Researcher: The target is a transcription elongation factor GreA/GreB C-terminal domain-containing protein: MSNIRRPLETSVDTHGKTTQLPAKVPPFSGAISDQEHQQLQRHLRQCETGRRPSTPLITALLKRKIFGARVLDTVQVCDAVTGGSVVSYTIDGGPERSGLLVHRARPGVGGGVIPVSSVLGATLIGMRAGEEAPLLCEDGTTATLCVSHVSPAA

The starting minibinder is: MSLSEEEARRELRRLAREYLRNLDEVFDRVVERYGLEDVKDEITSKREKAFLVVLKLEDYVMERARRNGISRLRREFIRVYSEEIRKFLR

Backbone model:
Amino acid sequence: MSNIRRPLETSVDTHGKTTQLPAKVPPFSGAISDQEHQQLQRHLRQCETGRRPSTPLITALLKRKIFGARVLDTVQVCDAVTGGSVVSYTIDGGPERSGLLVHRARPGVGGGVIPVSSVLGATLIGMRAGEEAPLLCEDGTTATLCVSHVSPAA
Amino acid sequence: MSLSEEEARRELRRLAREYLRNLDEVFDRVVERYGLEDVKDEITSKREKAFLVVLKLEDYVMERARRNGISRLRREFIRVYSEEIRKFLR
């Protein structure tokens, strides 16, 4: 019996409270270290208290990573994107790009820096080489982000 | 997988269209699930709503795929939903 033949059951119902998204939170398909999990929680607290500017979209992305990720030892996630990683990636199969993820970005720093508290940075956290994710682009389209290489944090 | 790849892709596309056709209702469920009530009124763009809905659908699809050993559906799901979102936003 194929489970693909079953309809996607409770996650698509739009009627009242009798219908819910799946009973348990689906796992975010990645893992992060305890230290990174704490850093993301700090970012979220700053957004919620208004201590620094954020967009509502970044809040949603951070909550997905914080509440959905498996929290593992650093050794178990040394190949996953974290603050300090240099990441190579493509968007919709286009030219390869790269950047350094940072928890604190200074104004005026040139290209090659990806703030963790940005749409791209928050999307990248926890991804590994070969993984893909949806990315909201500046032109308003949703693209496929693909990570091609991750250099560990120094 | 026990379904053909074409059948699985067709089913994913049908689901994407259904969610996008009912975008505001599905988005309200996403707000409840992720605790986004404090920023809900600032997420008004069709683009942002569609994107957040796709992230939620990805989580659900991956849970079903993991239970069925069909891990490659994640890649196909992202491509299908990206195509449907582009059509929806035109």

Modeller: Every structure and binding effect here is computed, not measured.

Researcher: If the binder's Arg33Ala+Tyr60Leu+Arg64Val+Arg86Lys variant were built, would it beat the starting design?

Modeller: Probably not; they are predicted to be even, so the start remains the working design. Binder Arg33 gives up target Val25 and Pro26, and binder Tyr60 gives up target Leu8; the other two arginines only graze the target. No replacement makes a steady contact, which suggests the old ones are dispensable.

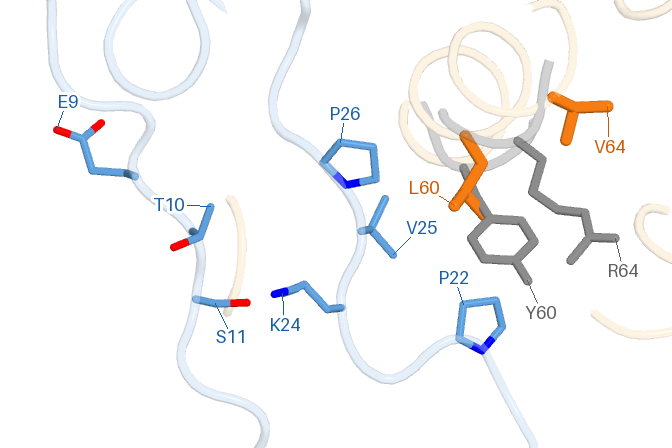
Tyr60Leu+Arg64Val near target Glu9, Pro22 and Val25, with old side chains gray, new ones orange and target residues blue. In every panel, a dashed line is a polar contact in that particular model; the text goes by what most predictions agree on, which may be fewer bonds.

Researcher: What does Leu36Ile+Val54Met do to affinity?

Modeller: Predicted affinity increases, making this the working design. In the binder's loop, Ile36 keeps leucine's contact with target Ala60 and adds Lys63. On helix 2, the longer Met54 meets target Thr142 instead of Pro134. The pose shifts too, bringing binder Tyr19 and Val30 against target Leu21. Either mutation could be responsible.

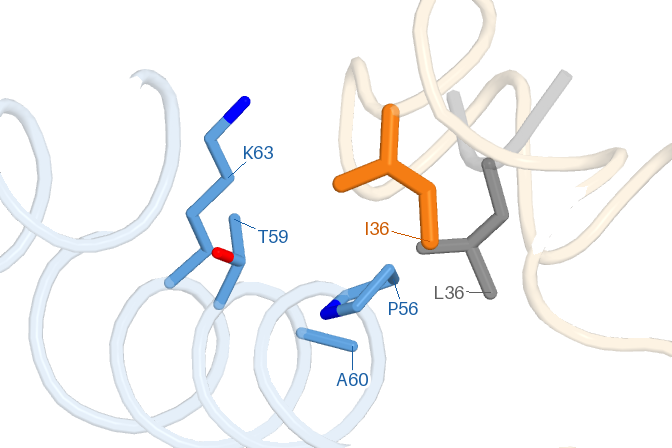
Leu36Ile beside target Ala60 and Lys63.

Researcher: After Arg33Ala+Tyr34Phe, does the binder attach better?

Modeller: Yes, it is predicted to, and both mutations stay. Position 33 on helix 1 only brushes the target before and after. Binder Phe34 keeps the ring against target Arg64 and adds Pro27. Dropping the hydroxyl may suit that nonpolar proline, though this trial doesn't separate the mutations.

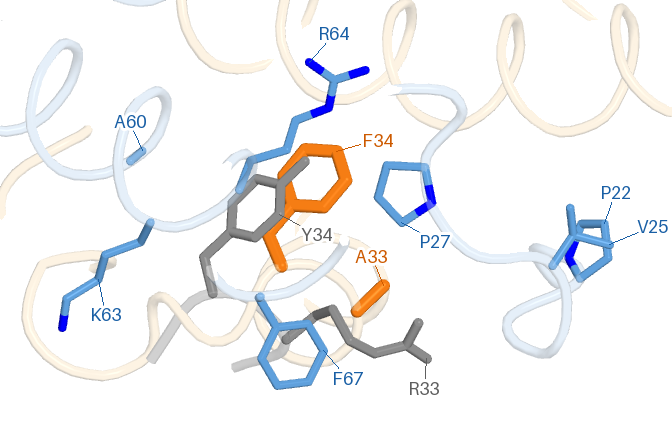
Arg33Ala+Tyr34Phe near target Pro27, Arg64 and Phe67.

Researcher: Would Arg29Ile+Glu48Leu outperform the working design?

Modeller: Probably not; it is predicted to fall far short and is dropped. Beforehand, binder Arg29 lies against target Leu21, and binder Glu48 against target Leu57. Hydrophobic replacements might seem suited to those leucines, but the variant has no reliable bound structure, so contacts cannot explain the loss.

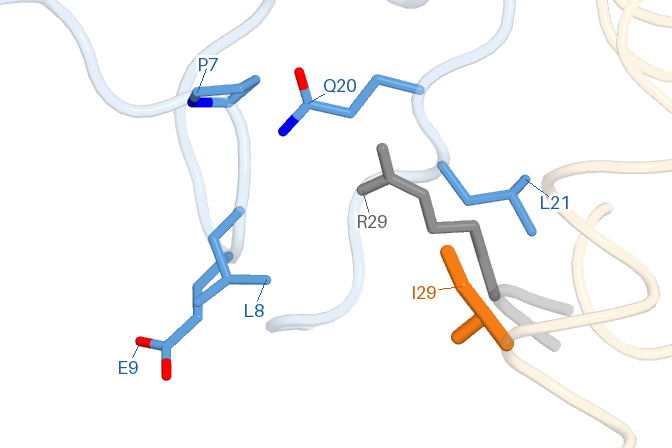
Arg29Ile overlaid on the earlier pose, near target Gln20 and Leu21.

Researcher: How does Ala33Ile+Leu55Trp affect affinity?

Modeller: Predicted affinity drops sharply, so neither is kept. Binder Leu55, on helix 2, sits against target Arg64 and Pro134, while binder Ala33 only skims target Phe67. The variant cannot be placed with confidence. Tryptophan may be too bulky for leucine's space, although Ile33 could contribute.

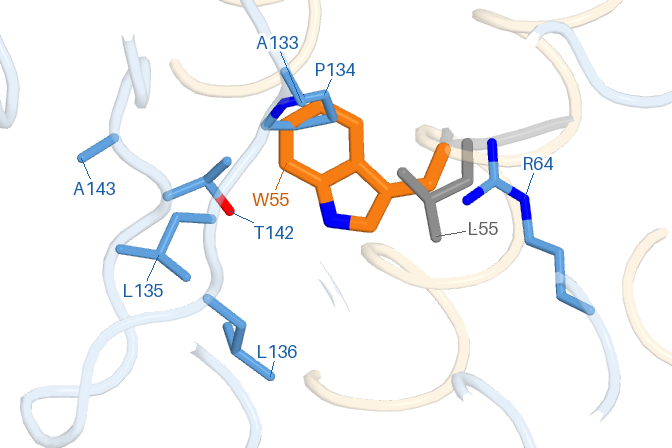
Leu55Trp overlaid on the earlier pose, near target Arg64, Pro134 and Leu136.

Researcher: Does Phe34Tyr+Ile36Leu make the binder attach better?

Modeller: No, modelled binding is about as before, and the working design stands. Binder Tyr34 keeps target Arg64 but loses Pro27, while binder Leu36 touches target Ala60 and Lys63 as isoleucine does. Both mutations restore starting residues, which suggests the earlier gains owe more to Val54Met, Arg33Ala or both.

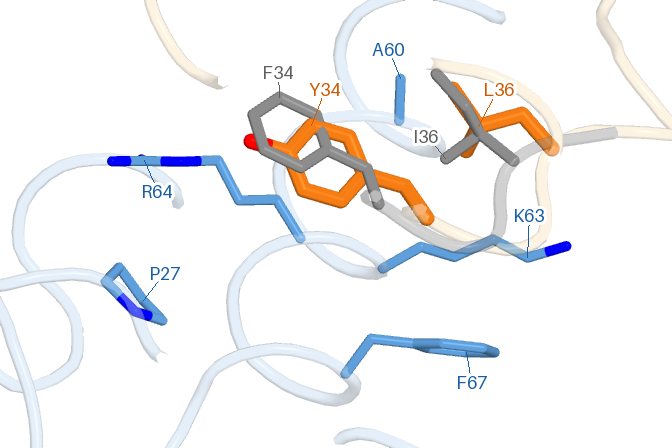
Phe34Tyr+Ile36Leu near target Pro27, Ala60, Lys63 and Arg64.

Researcher: If Tyr19Met+Leu55Trp were built, would it beat the working design?

Modeller: Probably not; its predicted binding is far worse, and it is set aside. The mutations alter binder Tyr19, which rests on target Leu21, and again the leucine against target Arg64 and Pro134. No trustworthy pose emerges. Two large losses now share Trp55, strengthening the case for crowding, though neither isolates it.

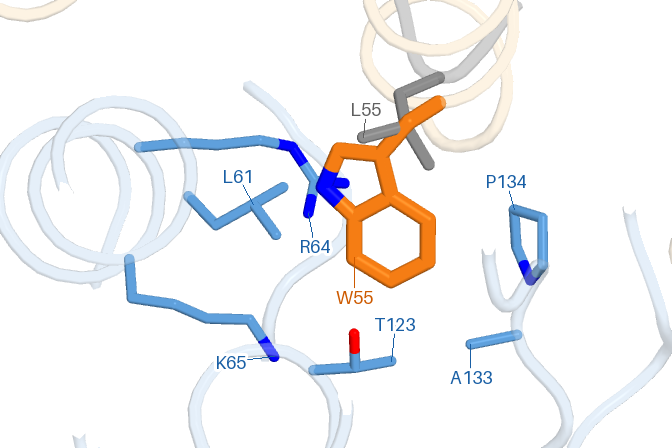
Leu55Trp overlaid on the earlier pose, near target Leu61, Arg64 and Pro134.

Researcher: What is the effect of Arg14Glu+Val39Ile+Asn68Glu on affinity?

Modeller: Computed affinity increases, and all three carry forward. In the binder's loop, Val39 touches target Pro56 and Thr59; isoleucine, one carbon larger, also reaches Ala60. Fuller nonpolar packing is a plausible reason. Binder positions 14 and 68 make no lasting contact either way, but their more negative charge could matter too.

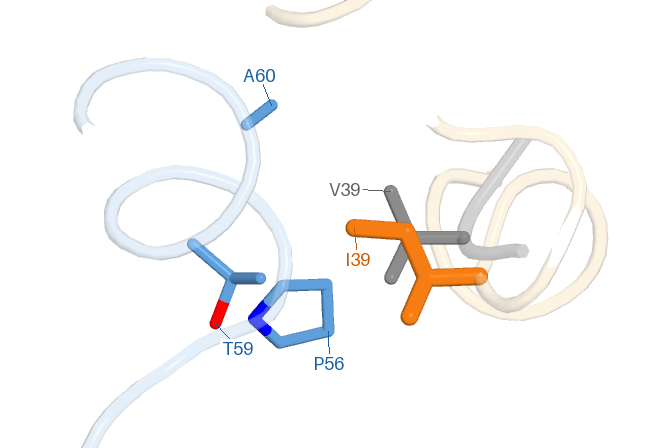
Val39Ile beside target Pro56, Thr59 and Ala60.

Researcher: With Gly35Asn+Glu68Gly+Arg79Glu+Ile85Met, does the binder hold on better?

Modeller: Yes, it is expected to, and this becomes the working design. Binder Gly35 hardly reaches the target, whereas Asn35 lies against target Phe67 and makes a backbone hydrogen bond to Lys63. On helix 3, Met85 grazes target Leu136 and Thr142, while positions 68 and 79 still lack steady contacts. Binder Tyr60 also gains target Val25. A better seated loop may explain the gain, but no mutation is tested alone.

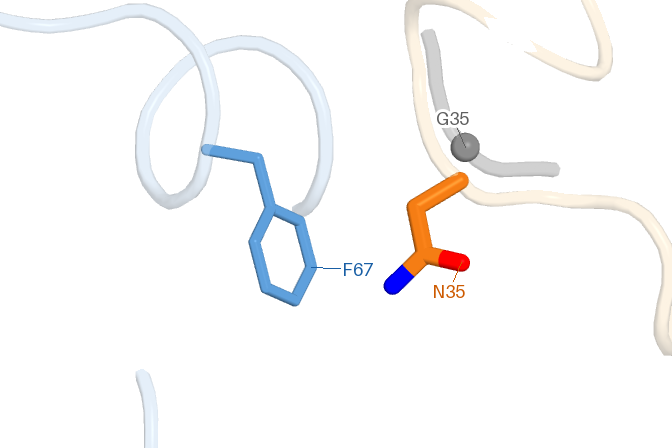
Gly35Asn beside target Phe67.

Researcher: Would Glu25Gln+Asp38Glu+Phe51Glu+Ile78Thr bind better than the working design?

Modeller: Probably not; it falls far behind in the predictions, with no dependable pose, and is discarded. Binder Phe51 covers target Pro134, Leu135, Leu136 and Thr142, and binder Ile78 covers target Ala133, Pro134 and Thr144. Charged or polar replacements likely suit these largely nonpolar strand residues poorly. Lengthening binder Asp38 could also disturb its salt bridge with target Lys63.

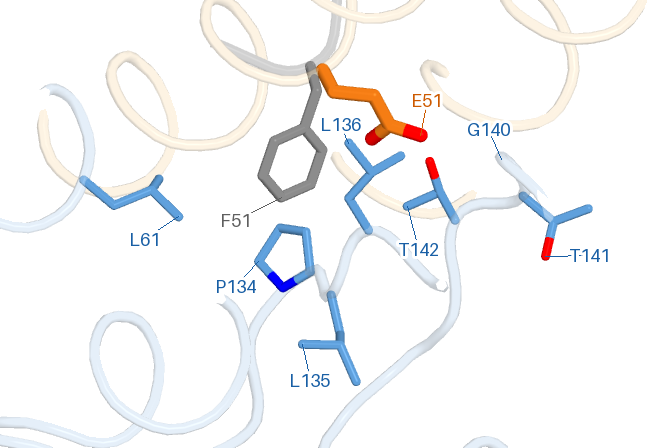
Phe51Glu overlaid on the earlier pose, near target Pro134, Leu135 and Leu136.

Researcher: How does affinity respond to Glu11Asp+Glu18Arg+Asp28Met+Ile43Lys?

Modeller: It is predicted to decrease greatly, so none is kept. The three helix 1 positions have no steady contacts before or after. Binder Ile43 rests on target Pro56, which Lys43 scarcely reaches. Elsewhere in the loop, Asp38 loses its salt bridge to target Lys63, and Asn35 and Ile39 leave target Phe67 and Ala60 respectively. The lysine may unseat this loop, and new helix 2 contacts with target Leu57 and Arg64 apparently don't compensate.

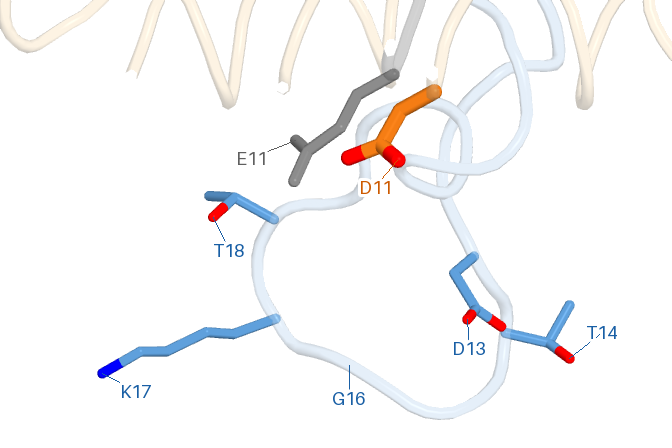
Glu11Asp near target Asp13, Thr14 and Lys17.

Researcher: After Ile36Val+Leu73Met, is attachment any better?

Modeller: No, it is predicted to be about the same, and the working design stays. The smaller binder Val36 still touches target Ala60 and Lys63, and position 73 has no steady partner with either residue. Binder Ser82 and Met85 gain contacts with target Thr142, while binder Lys56 and Asp59 lose hydrogen bonds to the target backbone at Val25 and Phe28. These changes may cancel.

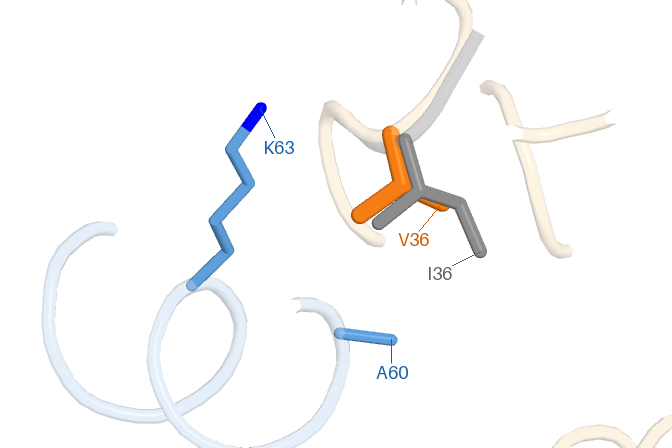
Ile36Val beside target Ala60 and Lys63.

Researcher: If built, would Ala8Val+Glu25Ala+Leu52Ser+Tyr60Arg beat the working design?

Modeller: Probably not; predicted binding is far weaker, with no credible placement, so it is dropped. Binder Leu52 sits against Leu57 and Ala60 on the target's helix, and a small polar serine would likely leave that patch poorly covered. Replacing binder Tyr60, which touches target Pro22 and Val25, may add to the loss. The other two positions have no steady contacts to lose.

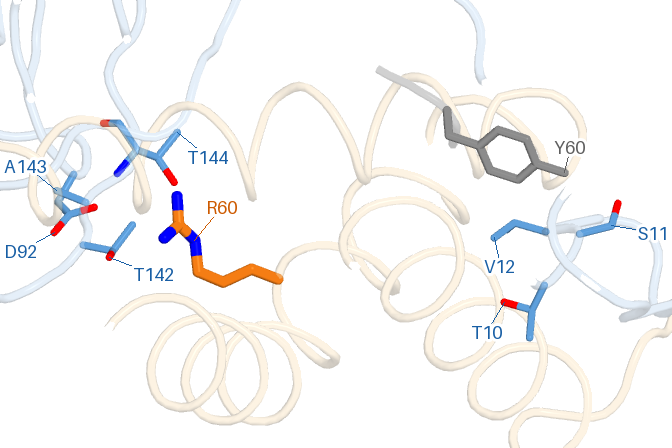
Tyr60Arg overlaid on the earlier pose, near target Thr10, Asp92 and Thr142.

Researcher: What does Glu18Asp+Tyr60Ile do to affinity?

Modeller: There is no discernible predicted effect, and neither is adopted. Binder position 18 remains without a steady partner. Ile60 loses tyrosine's contacts with target Pro22 and Val25, while binder Ser82 and Met85 again pick up target Thr142. The aromatic ring at 60 therefore appears dispensable.

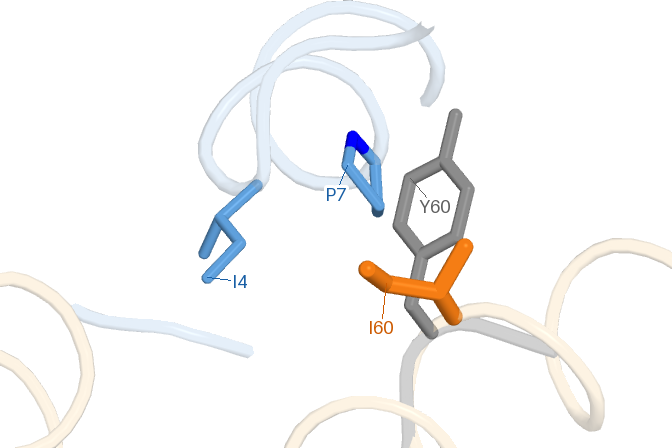
Tyr60Ile near target Ile4 and Pro7, with the old binder overlaid on the new pose.

Researcher: Does the binder attach better after Leu52Tyr+Val61Ile?

Modeller: No, it is predicted to attach much less well, so the working design stands. No convincing complex forms. Binder Val61 has no steady target contact, so suspicion falls on position 52, where tyrosine may be too large against target Leu57 and Ala60. Together with the serine trial, this suggests a need for a medium hydrophobic side chain, though both include other mutations.

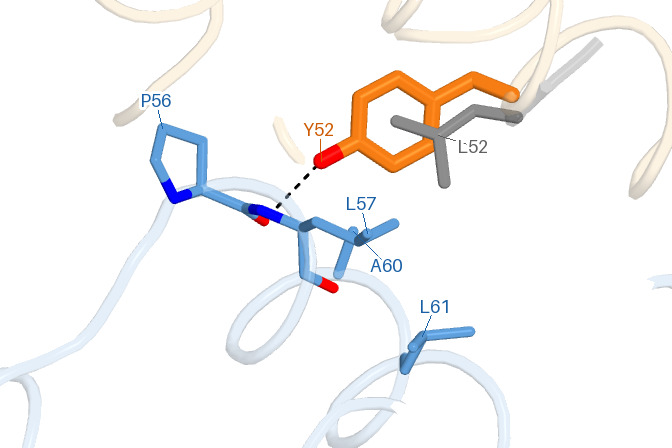
Leu52Tyr beside target Leu57, Ala60 and Leu61.

Researcher: Would Arg47Ala+Gly69Glu outperform the working design?

Modeller: Most likely, yes; predicted binding improves, and both are kept. Binder Ala47 still touches target Gly140, but loses arginine's hydrogen bond to that backbone and its contact with Leu136. Binder Glu69 newly brushes the target's N-terminus. Binder Ser82 and Met85 gain target Thr142, but they also do so in trials that come out even, so the contacts don't clearly explain this gain.

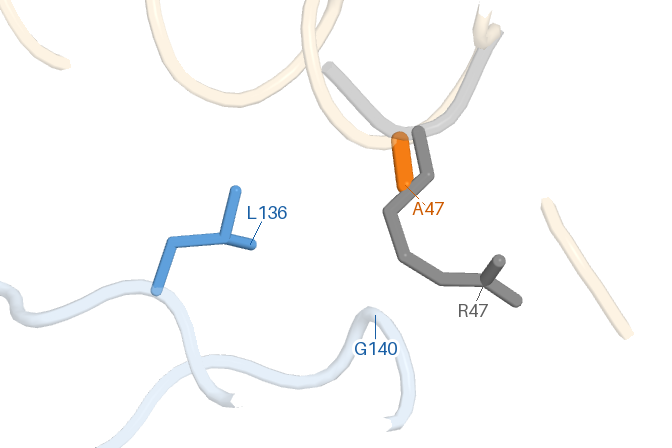
Arg47Ala beside target Leu136 and Gly140.

Researcher: How does Leu12Lys+Phe34Asp affect affinity?

Modeller: Computed affinity falls steeply, and both are rejected. Binder Leu12 rests on target Ile4, and binder Phe34 on target Arg64; the variant has no reliable pose. Although aspartate could in principle pair with arginine, the likelier reading is that charged side chains remove useful nonpolar packing at one or both sites.

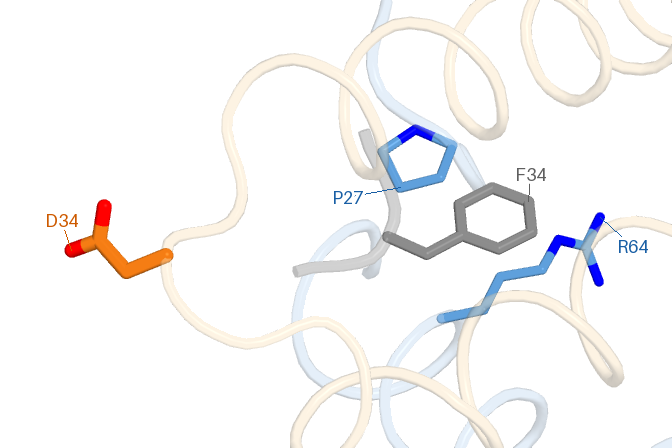
Phe34Asp overlaid on the earlier pose, near target Pro27 and Arg64.

Researcher: After Lys56Ala+Tyr60Asn+Arg64Ala+Leu89Met, does the binder attach better?

Modeller: No, modelled attachment is far weaker, and the working design stays. Binder Ala56 loses lysine's hydrogen bond to the backbone of target Val25. Binder positions 60 and 64 move from target Pro22 and Arg5 to Pro7, and Met89 loses a glancing contact with target Gly140. The hydrogen bond also disappears with Ile36Val+Leu73Met at no overall cost, so the cause is uncertain.

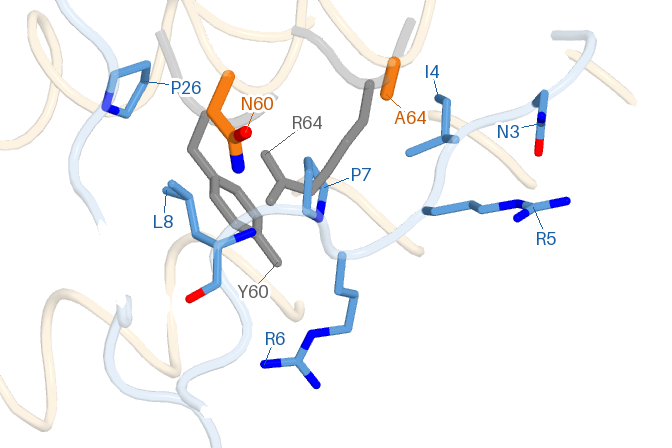
Tyr60Asn+Arg64Ala near target Arg5 and Pro7.

Researcher: Which design is best overall?

Modeller: The working design that takes in Arg47Ala+Gly69Glu, which has a confidently modelled interface and is predicted to bind far better than the start. It also carries Arg14Glu, Arg33Ala, Tyr34Phe, Gly35Asn, Leu36Ile, Val39Ile, Val54Met, Asn68Gly, Arg79Glu and Ile85Met.

Its sequence is: MSLSEEEARRELRELAREYLRNLDEVFDRVVEAFNIEDIKDEITSKAEKAFLVMLKLEDYVMERARRGEISRLRREFIEVYSEEMRKFLR

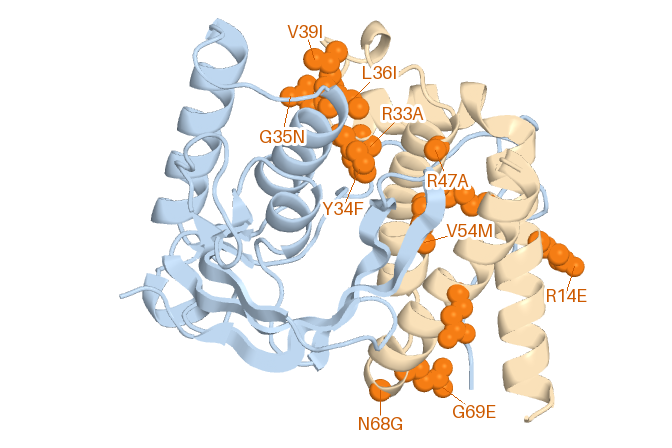
The final complex, with the target pale blue, the binder pale orange and side chains that differ from the start as orange spheres.

Researcher: What does this target want from a binder?

Modeller: The predictions favor hydrophobic cover on two patches. On the target's helix, from Pro56 to Ala60, that means medium aliphatic side chains at binder positions 36, 39, 43 and 52, with 36 accepting leucine, isoleucine or valine. On the strands around target Pro134, it means binder Phe51, Met54, Leu55 and Ile78. Around these, they favor an aromatic ring at binder 34 against target Arg64, binder Asn35 against target Phe67, and acidic binder residues at 38 and 59 pairing with target Lys63 and Arg64. Alanine suffices at binder 33 and 47.

They argue against charge at binder 12, 34, 43 and 51, serine or tyrosine at 52, tryptophan at 55, and making 29 and 48 hydrophobic together. Because the mutations come in groups, each single-position preference remains an inference.